Nanobody recognition of a YlxR family protein

The target is a YlxR family protein from Arcanobacterium.

Target sequence: MCSSQCAPTREPVRTCVGCREKSTQRALIRLKLVAGQVMADNEGAIPGRGAWIHPVSSCYDIAQKRHAFARAFKTQSADTRAYAHWLNERGSQASTSHEGG

Starting nanobody, numbered sequentially like the target: QVQLQESGGGLVQAGGSLRLSCAVSGISFPPSMMYWYRQAPGKQRELVAIISKKGKANYADSAKGRFTISRDNTKNTVYLQMDNLKPEDTAVYYCNALQGEYTYWGQGTQVTVSS

The predicted pose of the binder on its target:
């Protein structure tokens, strides 16, 4: 894996469904819809409707307010609780052991 | 050629503040996006904050309410004001810029927060 000291990298650019800014795919996470649940697509293997978002709480909040998850997947509604949990677990990975995780 | 130079890191006690700067040189127009990432020992590099050319900012949950990203397009510089620092914020902080289809990285600046 190339470190931050490599030459400039040409990277795919995608639009974040939250803030609607064009950003590098590296800075975004791909979302998938599975049985009405929005989930992070860490595997990147499953073809189908994809949406991209910055994995940060502010972009999640914006996407929720704008109903962007449902719109991105062209569905009447989308349950975002699984993604929200995943996002919160990322933010807490540096936590001390007294919090359980 | 494009260069990113971070500064402002160092050792600070918990509860303290630091202001990081990232100056971008060798560029003919402002980057469309500027990012701050951080990487703690043994952890994956994580996105901390982003700011668009228009100044719209977004933050990771760990930074929200404590960190403020800003940019000065006339100086092609991005800042990260970090307040109420915690030992968990100890990491190397990296500036990253998106210009066109290319990204550019700085070499990083160490932030160490003692308890």
């Amino acid at each position: 894996m190339c470190s931050s000291q490599c030459a400039p990298t040409r990277e795919p650019v995608r639009t974040c469904v939250g803030c609607r800014e064009k950003s590098t795919q590296r800075a975004l996470i791909r979302l998938k819809l599975v049985a009405g649940q929005v989930m992070a697509d860490n595997e990147g293997a499953i073809p189908g409707r994809g949406a991209w978002i910055h994995p940060v709480s502010s972009c999640y909040d914006i996407a929720q307010k704008r109903h962007a998850f449902a719109r991105a997947f062209k569905t009447q509604s989308a349950d975002t609780r699984a993604y929200a949990h995943w996002l919160n677990e990322r933010g807490s990975q540096a936590s001390t052991s007294h919090e359980g995780g | 050629q494009v260069q990113l130079q971070e500064s402002g890191g160092g050792l600070v006690q918990a509860g303290g503040s630091l202001r990081l700067s990232c100056a971008v040189s060798g560029i003919s127009f402002p980057p469309s996006m500027m990012y701050w990432y951080r990487q703690a020992p043994g952890k994956q590099r994580e996105l901390v904050a982003i700011i668009s050319k228009k100044g719209k900012a977004n933050y990771a949950d760990s930074a929200k309410g404590r960190f403020t990203i800003s940019r000065d397009n006339t100086k092609n510089t991005v800042y990260l004001q970090m307040d109420n620092l915690k030992p968990e914020d100890t990491a190397v902080y990296y500036c990253n810029a998106l210009q066109g289809e290319y990204t550019y990285w700085g070499q990083g600046t160490q932030v160490t927060v003692s308890s």

All structures and binding effects described here are computed predictions, not measurements.

Candidate 1. The starting design, the first reference, receives two swaps, Y35G and K56T. The binder's Tyr35, in CDR1, hydrogen-bonds to the target's Ser23 and Thr24 backbone and rests against Ala27, while Lys56, in CDR2, only grazes target Glu21. Once both swaps are introduced, the predicted interaction weakens greatly. No reliable bound arrangement emerges. Glycine removes both the ring and its hydroxyl, a plausible cause, although the two swaps cannot be judged separately.

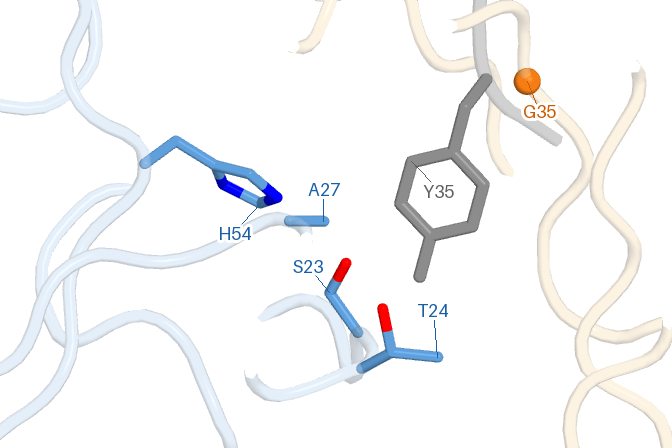
Y35G is shown near target Ser23, Thr24, Ala27 and His54, with the old side chain gray, the new one orange and target residues blue. Dashes in these pictures mark polar contacts in a single prediction; the discussion ignores those that don't recur across predictions.

Candidate 2. S52R replaces a small CDR2 residue that lies against the target's Glu21. The computed result reads as a probable loss in affinity. Arginine still contacts Glu21 but forms no salt bridge, and the binder's Asn58 and Tyr59 lose contacts around target Ser58 and Cys59. The long side chain may disturb how the loop sits without gaining a charge pair in return.

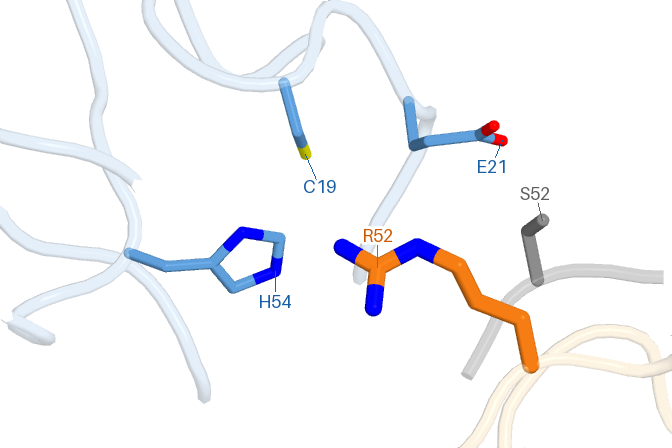
S52R is shown with target Cys19, Glu21 and His54.

Candidate 3. Y35L and Y102V exchange two tyrosines for aliphatic residues. Tyr35 bonds to the target's Ser23 and Thr24, while Tyr102, in CDR3, lies along target Pro8, Thr9 and Arg10 and hydrogen-bonds to the arginine. As a result of the pair, predicted affinity decreases sharply. The complex cannot be modelled with confidence. Neither replacement offers a flat ring or a hydroxyl, and either could be responsible.

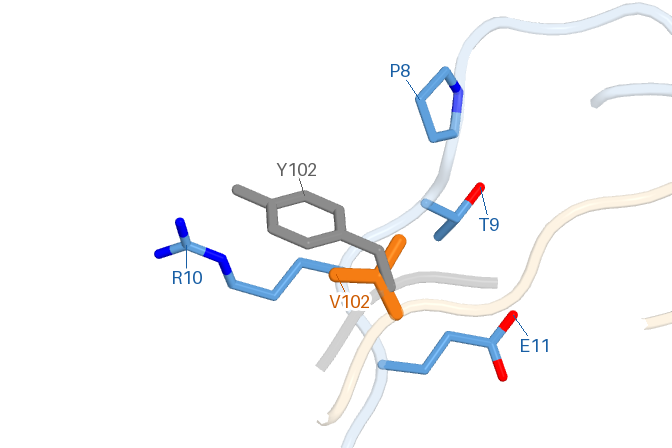
Y102V, laid onto the earlier design's pose, is shown with target Pro8, Thr9, Arg10 and Glu11.

Candidate 4. T103V puts a methyl group in place of a hydroxyl in CDR3. Thr103 makes a backbone-to-backbone hydrogen bond with the target's Thr9, bonds to Glu11, and touches Glu11 and Thr24. The swap appears to make little difference to predicted binding, and it is not kept. Valine gives up the bond to Glu11 but preserves the backbone pairing and the packing, which suggests that the hydroxyl is dispensable.

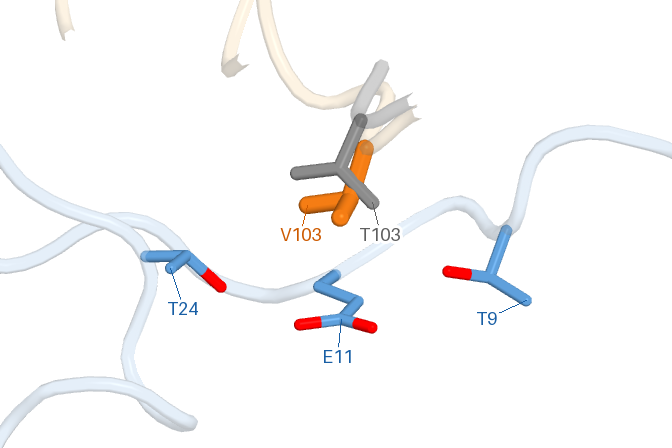
T103V is shown with target Thr9, Glu11 and Thr24.

Candidate 5. E101R and T103D both alter the charge of CDR3. Glu101 forms a salt bridge with the target's Arg10 and pairs its backbone with that of Glu11, while Thr103 bonds to target Thr9 and Glu11. With these swaps in place, the modelled interaction becomes far weaker. No trustworthy binding mode remains. In the reference geometry, Arg101 would face target Arg10 and Asp103 would face target Glu11, so repulsion at either site or both is a likely explanation.

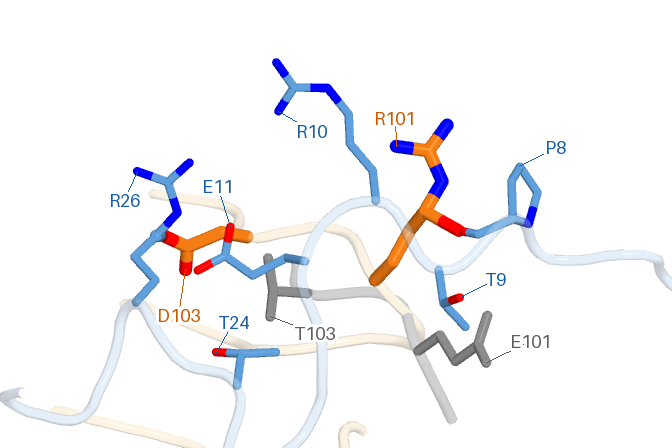
T103D and E101R are shown with target Pro8, Thr9, Arg10, Glu11, Thr24 and Arg26.

Candidate 6. Y59H changes a CDR2 residue whose backbone hydrogen-bonds to the target's Ser58. The prediction points to a gain in affinity, and this candidate becomes the reference. His59 merely brushes target Val56 and no longer makes the backbone bond. The binder's Asn58 also loses its packing against target Ser58 and Cys59, and its Lys64 loses a salt bridge to target Asp61. These contact changes do not explain the improvement.

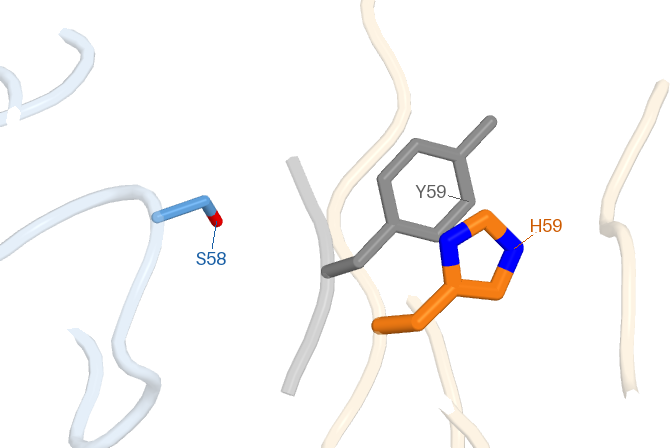
Y59H is shown beside target Ser58.

Candidate 7. H59P replaces the new histidine, which has only a glancing contact with the target's Val56. Following this swap, predicted affinity holds, and histidine stays. Proline reaches Val56 just as faintly. Since proline restricts the backbone and cannot donate an amide hydrogen bond, the position seems to need neither that donor nor the histidine ring.

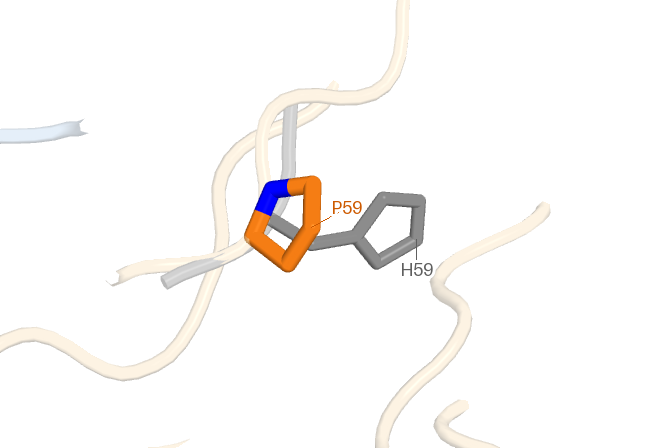
H59P is shown with no target residue close enough to be drawn.

Candidate 8. L98Y enlarges a CDR3 side chain that, in the current reference, nestles against the target's Val13, Ser23 and Thr24. By the prediction, this is a large loss for binding. The model no longer places the nanobody convincingly. As the only change, the tyrosine is accountable, probably because its long, rigid ring does not fit a space suited to leucine.

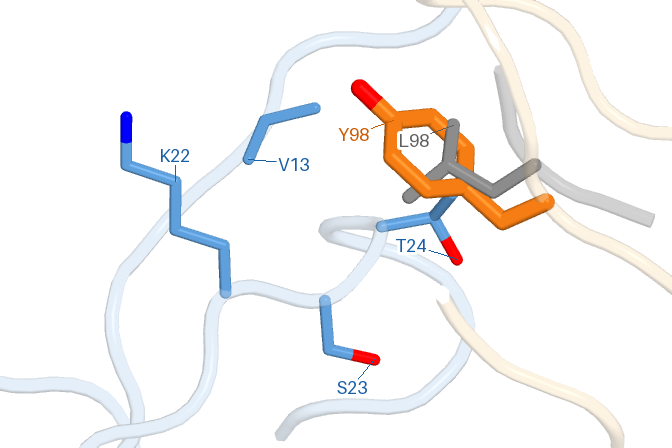
L98Y is shown with target Val13, Lys22, Ser23 and Thr24.

Candidate 9. H59W puts the largest aromatic residue where histidine skims the target's Val56. Once tryptophan is introduced, the predicted interaction persists at about the same strength, and the reference stands. Trp59 packs against Val56 and the nanobody shifts. Its Lys54 and Ala57 gain contacts with target Glu21 and Cys19, but its Asn58 and Asp61 lose hydrogen bonds to target Ser58 and Ser57, and its Lys56 approaches the similarly charged target Arg66. The gains and losses may cancel.

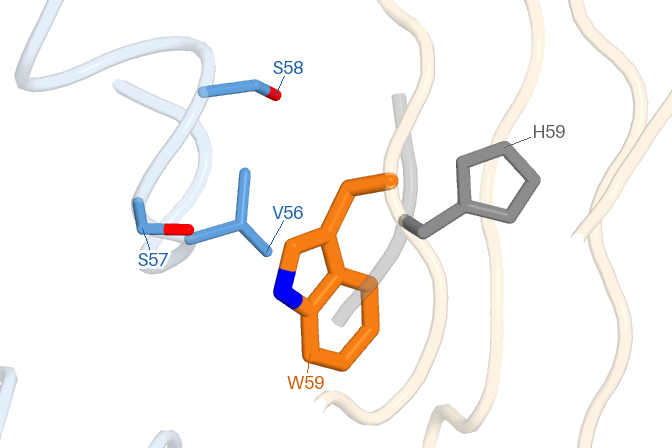
H59W is shown with target Val56, Ser57 and Ser58.

Candidate 10. Y35R is combined with G100F. Tyr35 bonds to the target's Ser23 and Thr24 and packs against Thr24 and Ala27, while Gly100, in CDR3, scarcely meets target Val13. The likely effect, as computed, is a steep loss in affinity. No dependable complex is obtained. Arginine may be a poor substitute for the ring, or phenylalanine may crowd the loop. Every candidate lacking Tyr35 has fared badly, but each also carries a second swap.

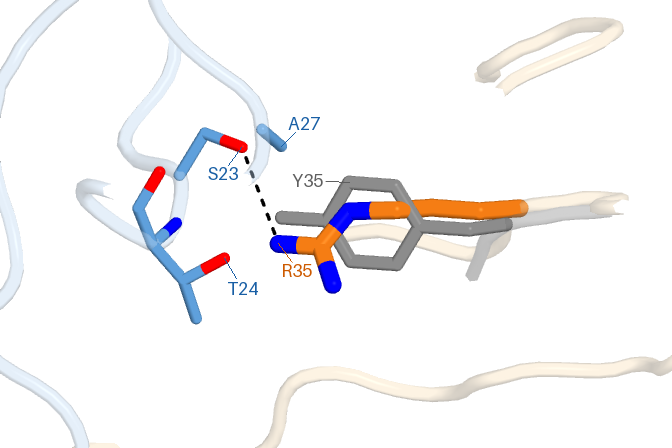
Y35R is shown with target Ser23, Thr24 and Ala27.

Candidate 11. K56E reverses the charge of a CDR2 residue that now lightly touches the target's Cys19. As a result, predicted affinity decreases. Glu56 makes no consistent contact with the target. So slight a lost contact explains little, but target Glu21 is nearby and may repel the new carboxylate.

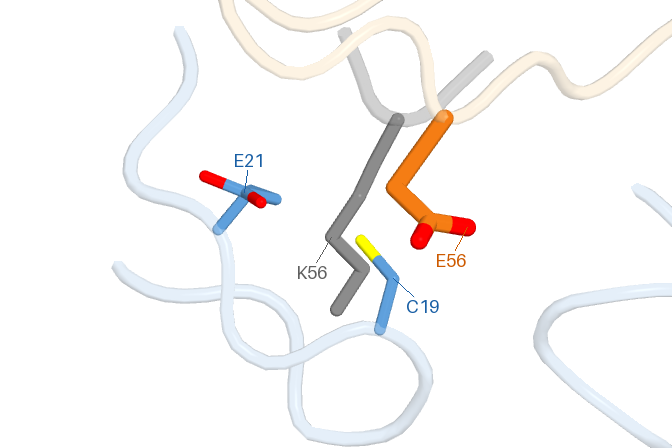
K56E is shown with target Cys19 and Glu21.

Candidate 12. Y102W widens the CDR3 ring that rests on the target's Pro8 and Arg10. In the model, the swap is essentially neutral for binding, and tyrosine is retained. Tryptophan keeps both contacts and also reaches target Thr9. This stretch appears to accept either aromatic face, with no reward for the extra area.

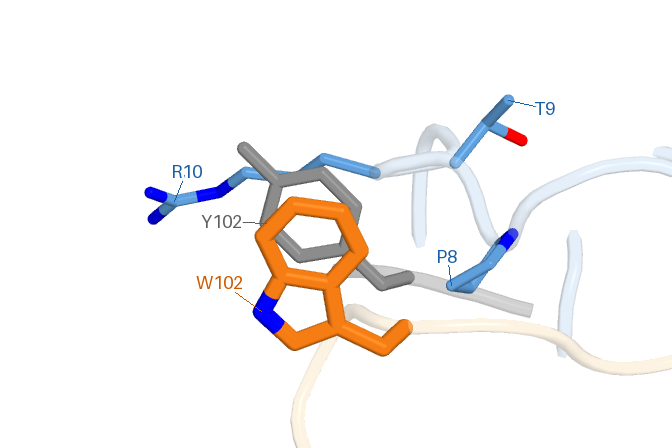
Y102W is shown with target Pro8, Thr9 and Arg10.

Candidate 13. N58L replaces a polar CDR2 residue that hydrogen-bonds to the target's Ser58. Once leucine is introduced, the predicted interaction strengthens, and the swap joins Y59H in the reference. Leu58 gives up the hydrogen bond and packs against target His54 and Cys59. Covering the ring and the sulfur-bearing side chain is probably worth more than a polar bond that must compete with water.

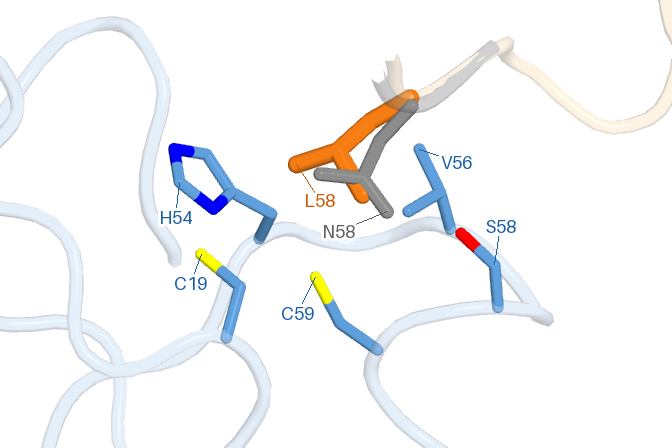
N58L is shown with target Cys19, His54, Val56, Ser58 and Cys59.

Candidate 14. T103S removes a methyl group from the CDR3 residue that bonds to the target's Thr9 backbone and to Glu11. The calculation suggests no real difference in affinity, so threonine remains. Serine preserves both hydrogen bonds and the packing on Glu11. Together with the valine result, this suggests that neither methyl nor hydroxyl is essential, while the backbone pairing common to all three residues may matter more.

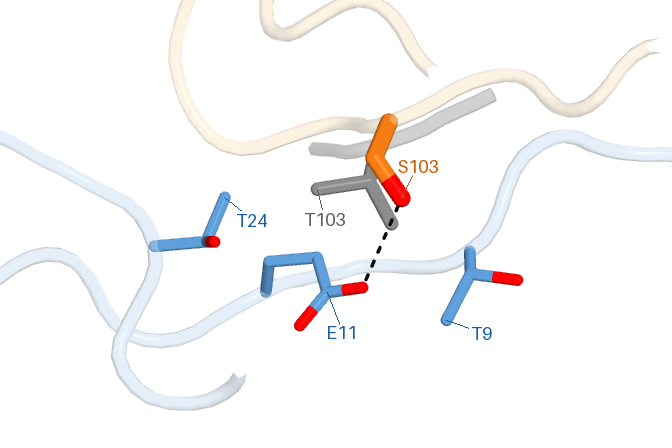
T103S is shown with target Thr9, Glu11 and Thr24.

Candidate 15. I50F and L58G redistribute bulk within CDR2. Ile50 touches the target's His54, and Leu58 touches His54 and Cys59. As a result of the two swaps, predicted affinity increases, and both pass into the reference. Phe50 spans target His54, Val56 and Cys59, Gly58 only grazes target Ser58, and the binder's Lys56 now packs against target Glu21. The ring seems to take over the patch that leucine covered, perhaps using room left by glycine, but neither swap is tested alone.

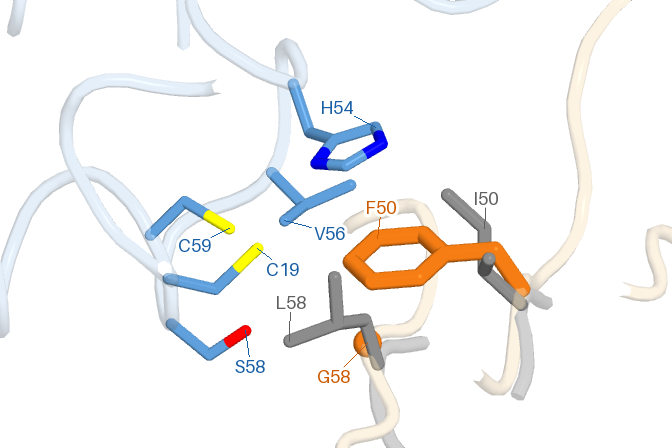
I50F and L58G are shown with target Cys19, His54, Val56, Ser58 and Cys59.

Candidate 16. Y102W is tried on the updated reference, where Tyr102 still lies against the target's Pro8 and Arg10. The swap leaves predicted binding about where it was and is not adopted. Tryptophan again adds a contact with target Thr9 to no evident benefit, so the changes in CDR2 do not seem to alter what this site accepts.

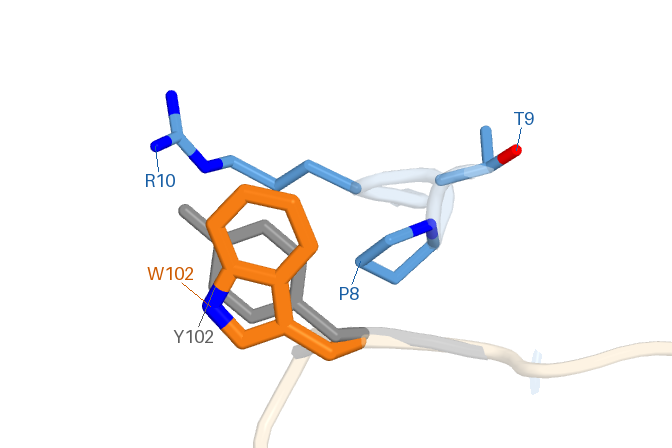
Y102W is shown with target Pro8, Thr9 and Arg10.

Candidate 17. E101D shortens the acidic CDR3 residue that forms a salt bridge with the target's Arg10 and a backbone bond with Glu11. With aspartate in place, the modelled interaction is practically unaltered, and glutamate stays. Both contacts survive. The flexible arginine can presumably meet a carboxylate at either length.

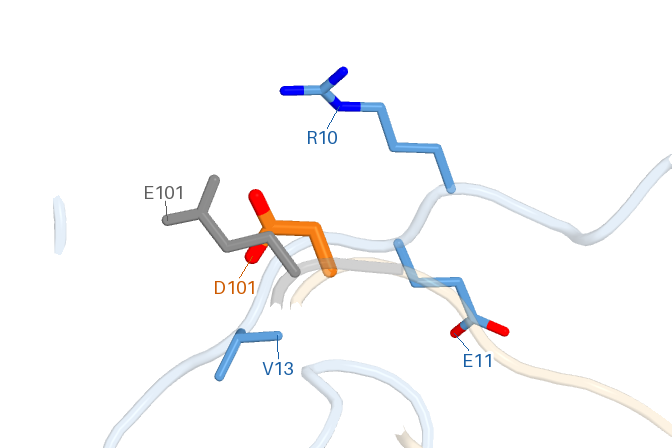
E101D is shown with target Arg10, Glu11 and Val13.

The best design is candidate 15, which differs from the start by I50F, N58G and Y59H, all in CDR2. It is predicted to bind far better than the starting nanobody, and its interface is modelled with confidence.

Final sequence: QVQLQESGGGLVQAGGSLRLSCAVSGISFPPSMMYWYRQAPGKQRELVAFISKKGKAGHADSAKGRFTISRDNTKNTVYLQMDNLKPEDTAVYYCNALQGEYTYWGQGTQVTVSS

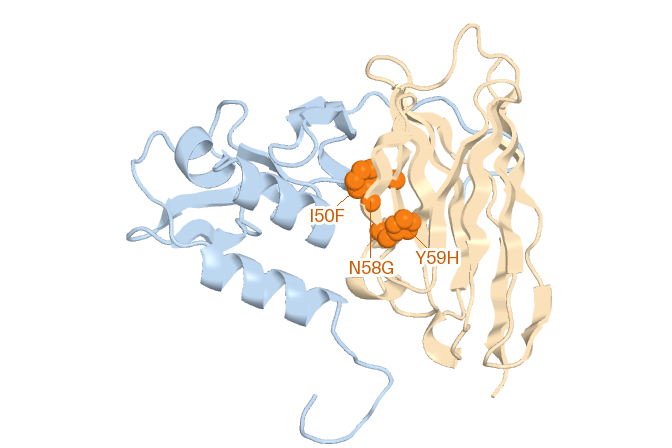
The whole final complex is shown with the target pale blue, the binder pale orange and the side chains that differ from the start as orange spheres.

Along the target's stretch from Pro8 to Glu11, the predictions favor a CDR3 that pairs backbone to backbone through positions 101 and 103. An acid of either length at 101 meets target Arg10, tyrosine or tryptophan at 102 covers Pro8 and Arg10, and a small uncharged residue serves at 103. Around target Val13, Ser23, Thr24 and Ala27, they favor keeping the binder's Leu98 and Tyr35, although the evidence for Tyr35 comes from its contacts and from paired swaps.

At target His54, Val56 and Cys59, the predictions favor nonpolar cover, supplied by Leu58 or, better, by Phe50 together with Gly58. Position 59 does equally well with histidine, proline or tryptophan, and histidine outperforms the original tyrosine for reasons that remain unclear. The binder's Met33, Ser52 and Lys56 lie against target Glu21, and its framework Tyr37 and Trp105 against target Arg26.

The changes to avoid, on these predictions, are a bulky ring at 98, arginine at 52, an acid at 56, and the combination of a base at 101 with an acid at 103, which would set like charges against the target's Arg10 and Glu11.